Target, a HIT family protein from an unclassified Blastococcus: MPDDWSCPTCGFRLYLPVDAPSLRATRLGLYSDARFPGRAILVFNRHAEHLEDLDAPDLQNLWSDVASVGRILRPLVGAARINYGVLGNANQHLHVHVIPRNPASEPLPTRPPWSDPRPMTELPSAVTERFRGQLQAALHQPRGT

Starting binder, an 82-residue minibinder: GHDPVADILATEEDEVIASVKTDEEAEKYQHLIYLYVKYAGEIKDEDGKKLKRVYERLKAKFPNAVPNPAVVKFIEKVLGRF

The predicted pose of the binder on its target:
Amino acid sequence: MPDDWSCPTCGFRLYLPVDAPSLRATRLGLYSDARFPGRAILVFNRHAEHLEDLDAPDLQNLWSDVASVGRILRPLVGAARINYGVLGNANQHLHVHVIPRNPASEPLPTRPPWSDPRPMTELPSAVTERFRGQLQAALHQPRGT
Amino acid sequence: GHDPVADILATEEDEVIASVKTDEEAEKYQHLIYLYVKYAGEIKDEDGKKLKRVYERLKAKFPNAVPNPAVVKFIEKVLGRF
């Protein structure tokens, strides 16, 4: 089980952490959101609030992590596309939303995920734990061996 | 705390059906069954049969609670094996 990490500056914490040591600059968490199965979040390892304040190595590592997660998540859930979002209005600690989209099963397939009118309902826990296990397995593997 | 599909599987079938009062609730359960059968991995034969019956009974009780056609196609394909 991943440890109970929280930001020492602002208290930001992940709902359901995924142990992903291959990530360079972020920590990975899952949401339990039946509207968008596989919905995830990447939170920057240290307290920073604005994307534009990152230096080039941190910025490159953040987006490399985002791409790595999306590359695994899209086929894992069978998503047609991943939506990526950097907002921060409610929680200012820098994070990237990673939201798989399945247009054939969504009521508003061409609108942002925030426009979805469905009530937020939790996933079956077996589904969440299976996603967690698959992501952990994929994100522990050494690159290029 | 129980997950919703574990609650369905642990609860008497007639009680599950009786607890659902609206089209919106029926669609929610049908969608949760869909997610479970799609993503949870192996499904015990007895569980698959129960989920099939619950799905079919909710569809009959709430004929206007029509899930997305892609969801219906997938559920019927997978649950048809039970």

The site on the target combined loop residues, including Ala34, Pro37 and the stretch from Arg118 to Pro124, with helical residues such as Val77, Ser105, Ser125, Val127 and Phe131. The binder met it with its third helix, its N-terminal end and a small patch around its fifth helix. Nothing was measured in a laboratory: all structures and outcomes here were computed.

## Variant 1: G41Q

In the model, G41Q appeared to leave the binder worse at binding than the starting design. The binder's Gly41 sat in a loop just past the third helix and only grazed the target's Arg130. With glutamine there, no reliable complex was predicted. Glycine allows tight turns and takes little room, and either property may have mattered. The swap was dropped.

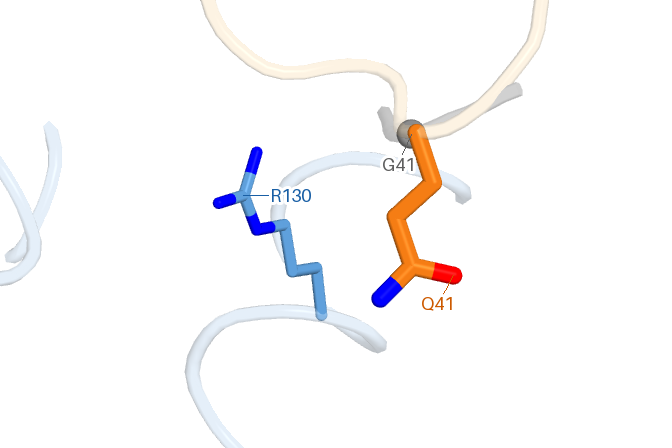
G41Q near the target's Arg130, with the old side chain in gray, the new one in orange and target residues in blue. Only one of the repeated predictions is pictured each time, with dashes for its possible hydrogen bonds; the text goes by what most predictions agree on, which may be fewer bonds.

## Variant 2: V5A and Y36N

The form carrying V5A and Y36N was predicted to perform far worse than the starting design. The binder's Val5, in the first helix, and Tyr36, in the third, had both rested against the target's Pro124, and the variant could not be placed with confidence. A proline ring suits nonpolar neighbors, and both swaps removed nonpolar surface, although their effects could not be separated. Neither was kept.

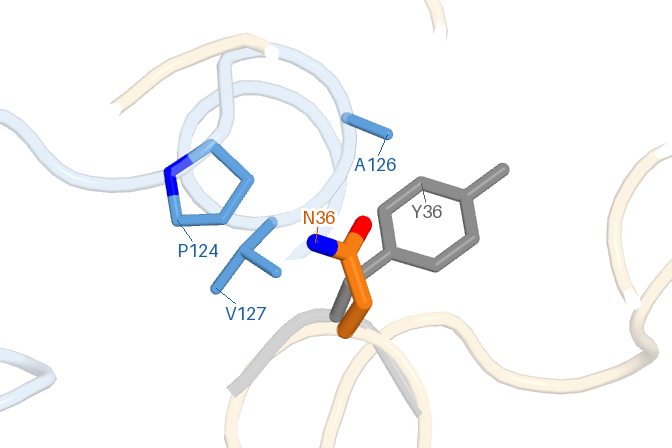
Y36N with the target's Pro124, Ala126 and Val127.

## Variant 3: H31M and L32E

H31M with L32E probably bound more loosely than the starting design, according to the prediction. In the binder's third helix, His31 had touched the target's Ala34 and hydrogen-bonded to its backbone, while Leu32 lay against the target's Thr121. The variant's position on the target was uncertain. Methionine cannot form a comparable hydrogen bond, and glutamate adds a charge that is costly to bury, but neither swap could be blamed individually. Both were discarded.

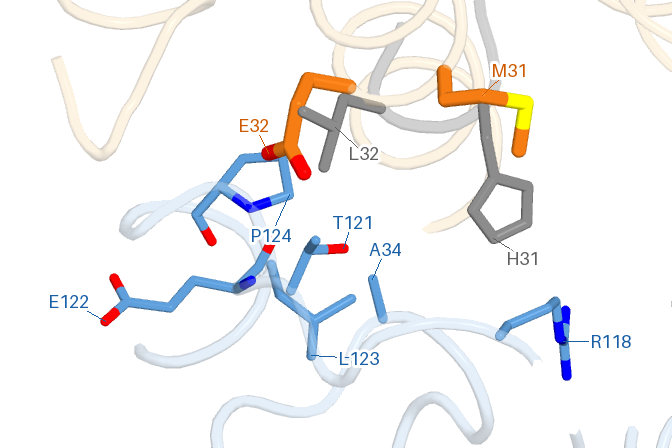
L32E and H31M with the target's Ala34, Arg118 and Thr121 through Pro124.

## Variant 4: L35F and A40R

The computed verdict on L35F with A40R was strongly destabilizing for binding. The binder's Leu35, in the third helix, had nestled against the target's Ala34 and Pro37. Ala40, in the following loop, had brushed the target's Ala126, Val127 and Arg130. No dependable binding mode remained. Both replacements were larger, so crowding was plausible, as was repulsion between the new arginine and Arg130. The pair was dropped.

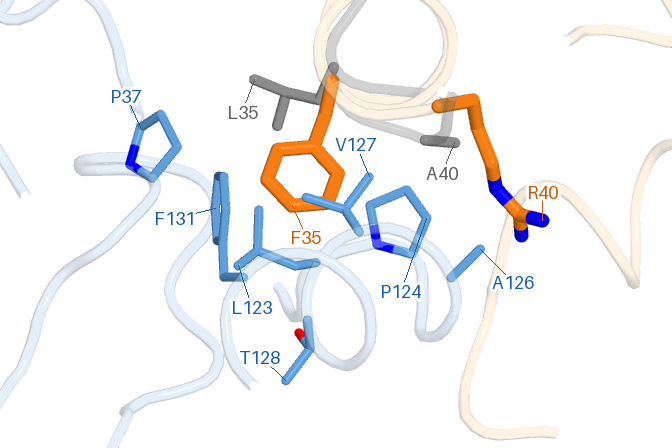
L35F and A40R laid onto the earlier design's pose, with target residues including Pro37, Ala126 and Val127.

## Variant 5: V5N

V5N lowered the predicted affinity. The binder's Val5 had offered a nonpolar surface to the target's Pro124, and with asparagine the model found no convincing complex. A polar amide is a poor partner for a proline ring and may also have unsettled the first helix. Valine stayed.

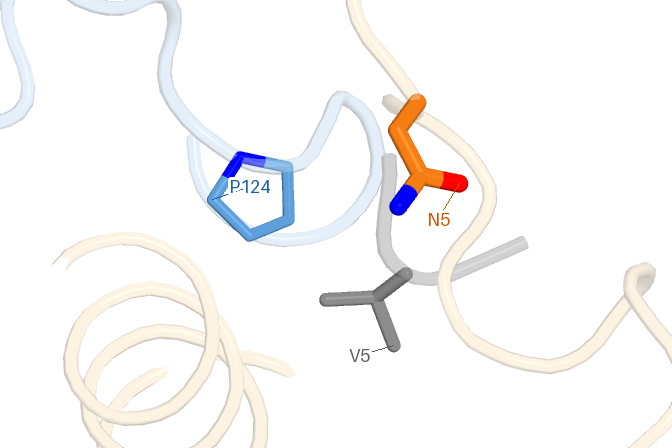
V5N laid onto the earlier design's pose, beside the target's Pro124.

## Variant 6: Y39L

With Y39L, expected affinity was much lower than for the starting design. From the end of the binder's third helix, Tyr39 had reached among the target's Pro37, Val77, Val127 and Phe131 and hydrogen-bonded to the Val77 backbone. The leucine variant had no trustworthy placement. Leucine is hydrophobic but shorter and lacks a hydroxyl, which suggested that this pocket needed the ring's reach, its polar tip or both. Tyrosine was retained.

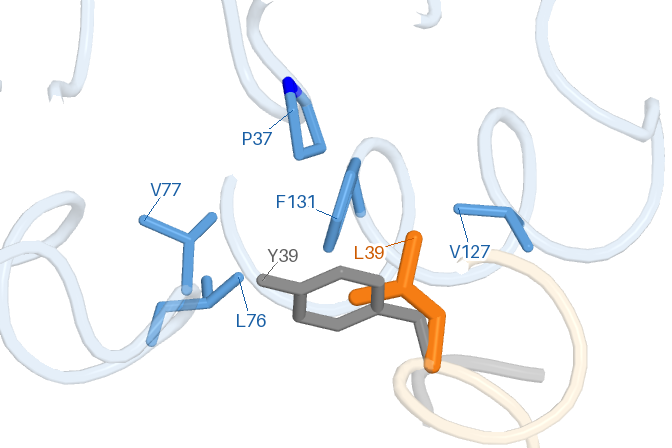
Y39L laid onto the earlier design's pose, among the target's Pro37, Leu76, Val77, Val127 and Phe131.

## Variant 7: L35Q

In the model, L35Q left the binder far worse at binding. The fit of the binder's Leu35 against the target's Ala34 and Pro37 gave way to an uncertain complex. Glutamine is close to leucine in size, so the likely problem was its polar amide facing nonpolar side chains. The starting design remained the best so far.

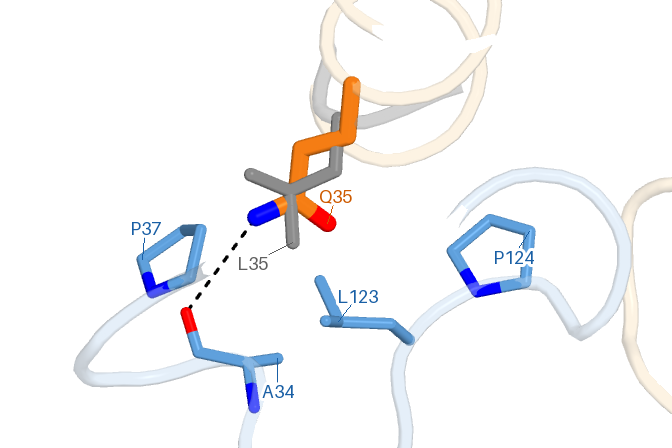
L35Q with the target's Ala34, Pro37, Leu123 and Pro124.

## Variant 8: V71F

The V71F form was predicted to perform better than the starting design. In the binder's fifth helix, phenylalanine leaned on the target's Ser105, as valine had. Nearby, the binder's Asn68 stopped packing against Ser105, and its Ala70 left the target's Ala104. These contacts did not explain the gain. V71F was carried forward.

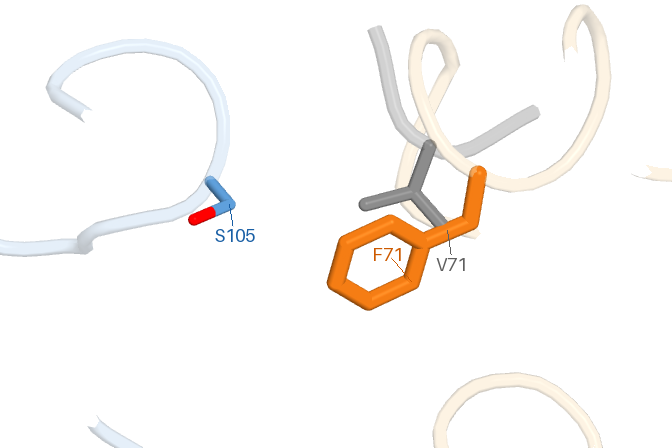
V71F beside the target's Ser105.

## Variant 9: L32N

L32N was modelled as probably binding more tightly than the best design so far. The binder's Leu32 had touched the target's Thr121 and Pro124, whereas asparagine touched only Pro124. The binder's Leu35 gained contact with the target's Leu123, while its Asp3 and Val5 lost packing against Ser125 and Pro124, respectively. A smaller, uncharged side chain may have let the third helix settle better against the target loop. L32N joined V71F.

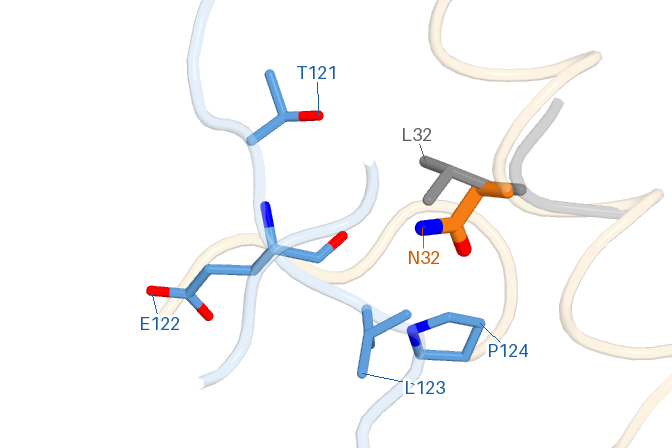
L32N along the target's Thr121, Glu122, Leu123 and Pro124.

## Variant 10: D3E and F71M

D3E with F71M was computed to be strongly destabilizing for binding. The binder's Asp3, in the N-terminal loop, had hydrogen-bonded to both the backbone and side chain of the target's Ser125. Glutamate packed against Pro124 and Ser125 but kept only the backbone bond, perhaps because its extra length misplaced the carboxylate. Met71, unlike Phe71, made no lasting contact with the target. Either loss could have contributed, and neither swap was kept.

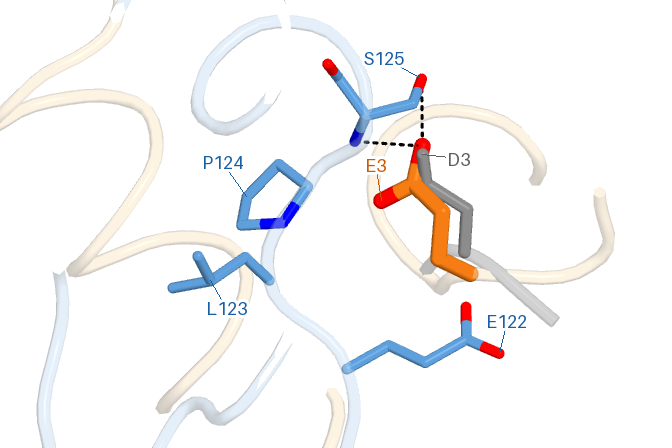
D3E with the target's Glu122, Leu123, Pro124 and Ser125.

## Variant 11: N32D and L35Q

N32D with L35Q sharply lowered the predicted affinity. The binder's Asn32 had touched the target's Pro124, and Leu35 had spanned Ala34, Pro37, Leu123 and Pro124. No reliable complex emerged after the swaps. Since L35Q alone had been very damaging earlier, the result said little about aspartate at position 32. Both were dropped.

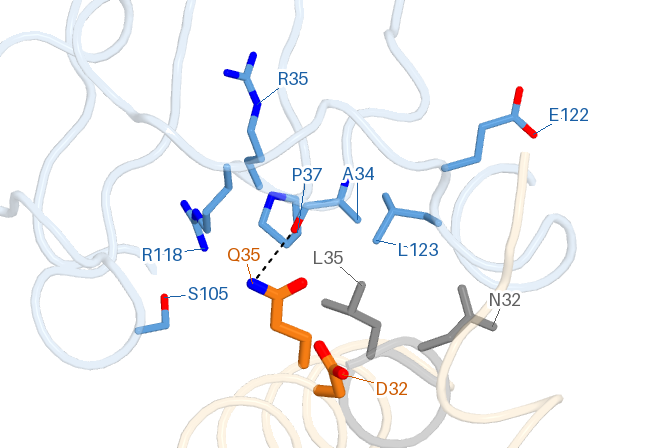
L35Q and N32D with target residues including Ala34, Pro37, Glu122 and Leu123.

## Variant 12: P4I and E27Y

With P4I and E27Y, expected affinity was higher than for the best design so far. Neither original residue had kept contact with the target. Ile4, in the binder's first helix, just skimmed the target's Thr121, while Tyr27, in the third, lay against Arg118 and Pro119. The binder's Glu24 and Lys28 also met Pro119, and Val5 returned to Pro124, although Leu35 lost Leu123 and Pro124.

Aromatic rings pack well against arginine and proline, so the wider footprint was a plausible explanation, but neither swap was tested alone. Both were carried forward.

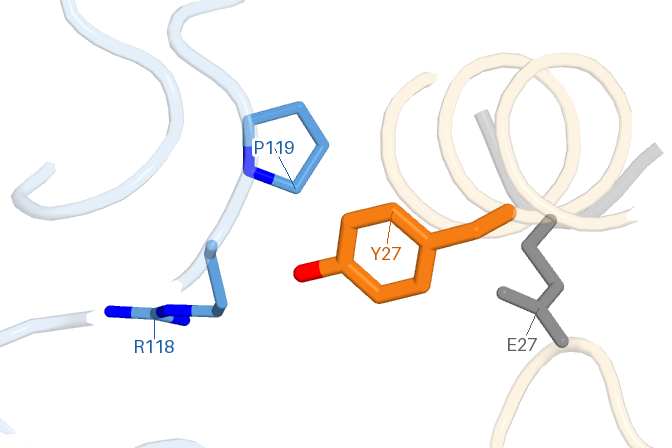
E27Y with the target's Arg118 and Pro119.

## Variant 13: A6E

In the model, A6E left the binder no better or worse at binding. Ala6, in the binder's first helix, had no persistent target contact. Glutamate added a hydrogen bond to the target's Ser125, and the binder's Leu35 regained Pro124. An exposed hydrogen bond competes with water, which may explain the lack of benefit. The swap was not adopted.

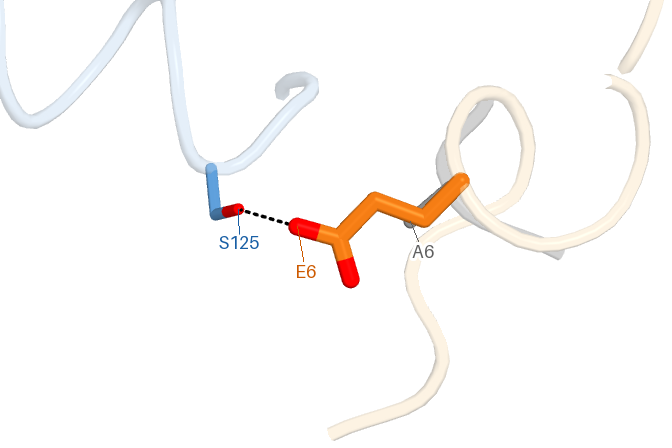
A6E beside the target's Ser125.

## Variant 14: H31L

The H31L form was predicted to perform on a par with the best design so far. By this stage, the binder's His31 packed against the target's Ala34 without its original hydrogen bond, and leucine made the same contact. Simple packing apparently sufficed in this background. Histidine stayed.

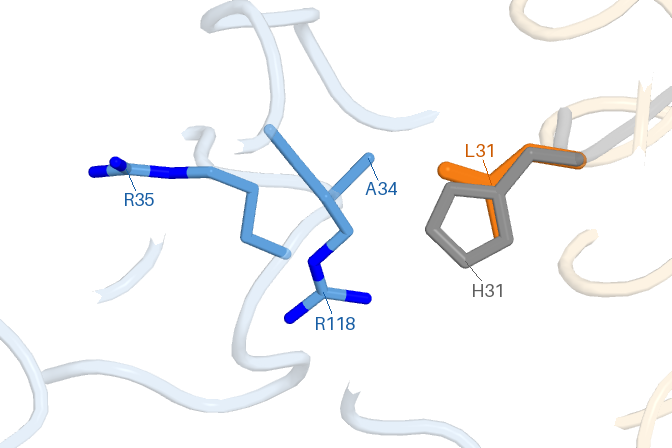
H31L with the target's Ala34, Arg35 and Arg118.

## Variant 15: F71S

F71S was probably indistinguishable in predicted binding from the best design so far. Serine still touched the target's Ser105. The binder's Asn68 gained a hydrogen bond to the target's Glu106 backbone and contact with Pro107, while its Asp3 lost packing against Pro124. The new contacts may have compensated for the missing ring, which was evidently not essential here. Phe71 was retained.

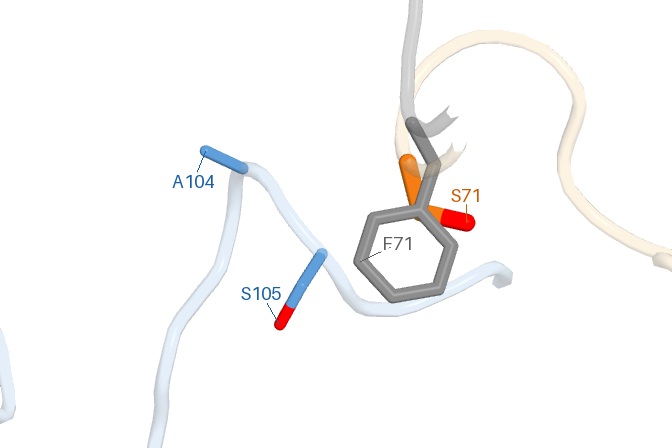
F71S with the target's Ala104 and Ser105.

## Variant 16: H2K and A6E

The computed verdict on H2K with A6E was neutral for binding. His2, in the binder's N-terminal loop, had touched the target's Glu122, but lysine formed no stable contact despite its complementary charge. The binder's Glu6 again hydrogen-bonded to Ser125, and Leu35 again reached Pro124. Because A6E alone had been neutral, the histidine contact seemed dispensable. Neither swap was kept.

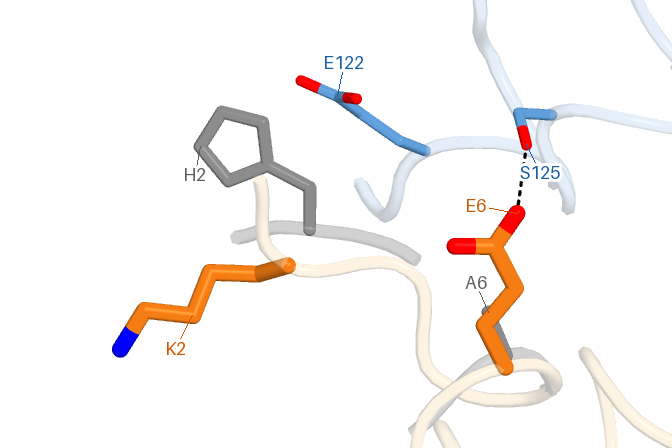
H2K and A6E with the target's Glu122 and Ser125.

## Variant 17: D3E and Y27F

D3E with Y27F greatly reduced the predicted affinity. The binder's Glu3 kept a hydrogen bond to the target's Ser125 side chain but lost aspartate's backbone bond and its packing against Pro124 and Ser125. Phe27 did not maintain tyrosine's contacts with Arg118 and Pro119, although the binder's Leu35 regained Pro124. Both variants containing D3E had now fared badly, casting suspicion on the longer acid without isolating its effect. The pair was dropped.

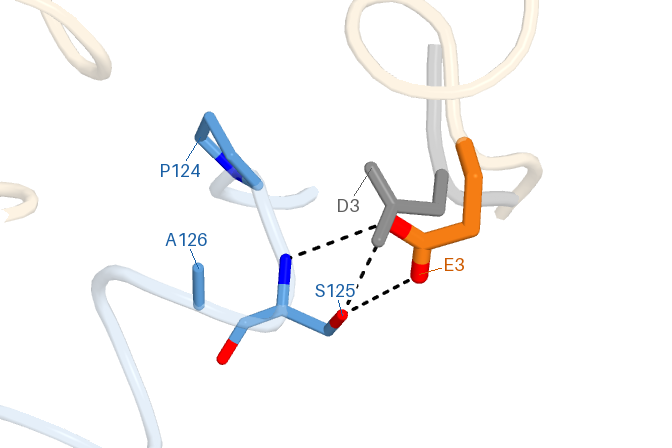
D3E with the target's Pro124, Ser125 and Ala126.

## What the target wants

The best design overall was variant 12, which carried P4I, E27Y, L32N and V71F. It had a confidently modelled interface and was predicted to bind far better than the starting design.

Final sequence: GHDIVADILATEEDEVIASVKTDEEAYKYQHNIYLYVKYAGEIKDEDGKKLKRVYERLKAKFPNAVPNPAFVKFIEKVLGRF

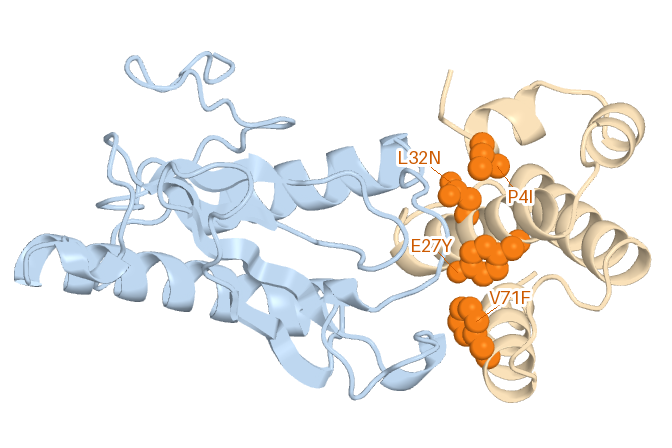
The whole final complex, with the target in pale blue, the binder in pale orange and side chains that differ from the start as orange spheres.

The predictions favored an interface built on the binder's third helix. Tyr39 supplied a ring and a hydrogen bond in the pocket formed by the target's Pro37, Val77, Val127 and Phe131, and Leu35 covered Ala34 and Pro37. Around the target's Pro124, the favored binder residues were nonpolar Val5, aromatic Tyr36 and small, uncharged Asn32, which in the final model also hydrogen-bonded to the target's Glu122 backbone. The binder's short, acidic Asp3 suited Ser125, and its Tyr27 suited Arg118 and Pro119, although the evidence for these two and for Tyr36 came from paired swaps.

Binder positions 2, 6, 31 and 71 tolerated the alternatives tried on the improved design in variants 13 to 16, though phenylalanine had earlier outperformed valine at 71. The predictions argued against polar amides at 5 and 35, leucine at 39, glutamine in place of Gly41 and, less certainly, a longer acid at 3.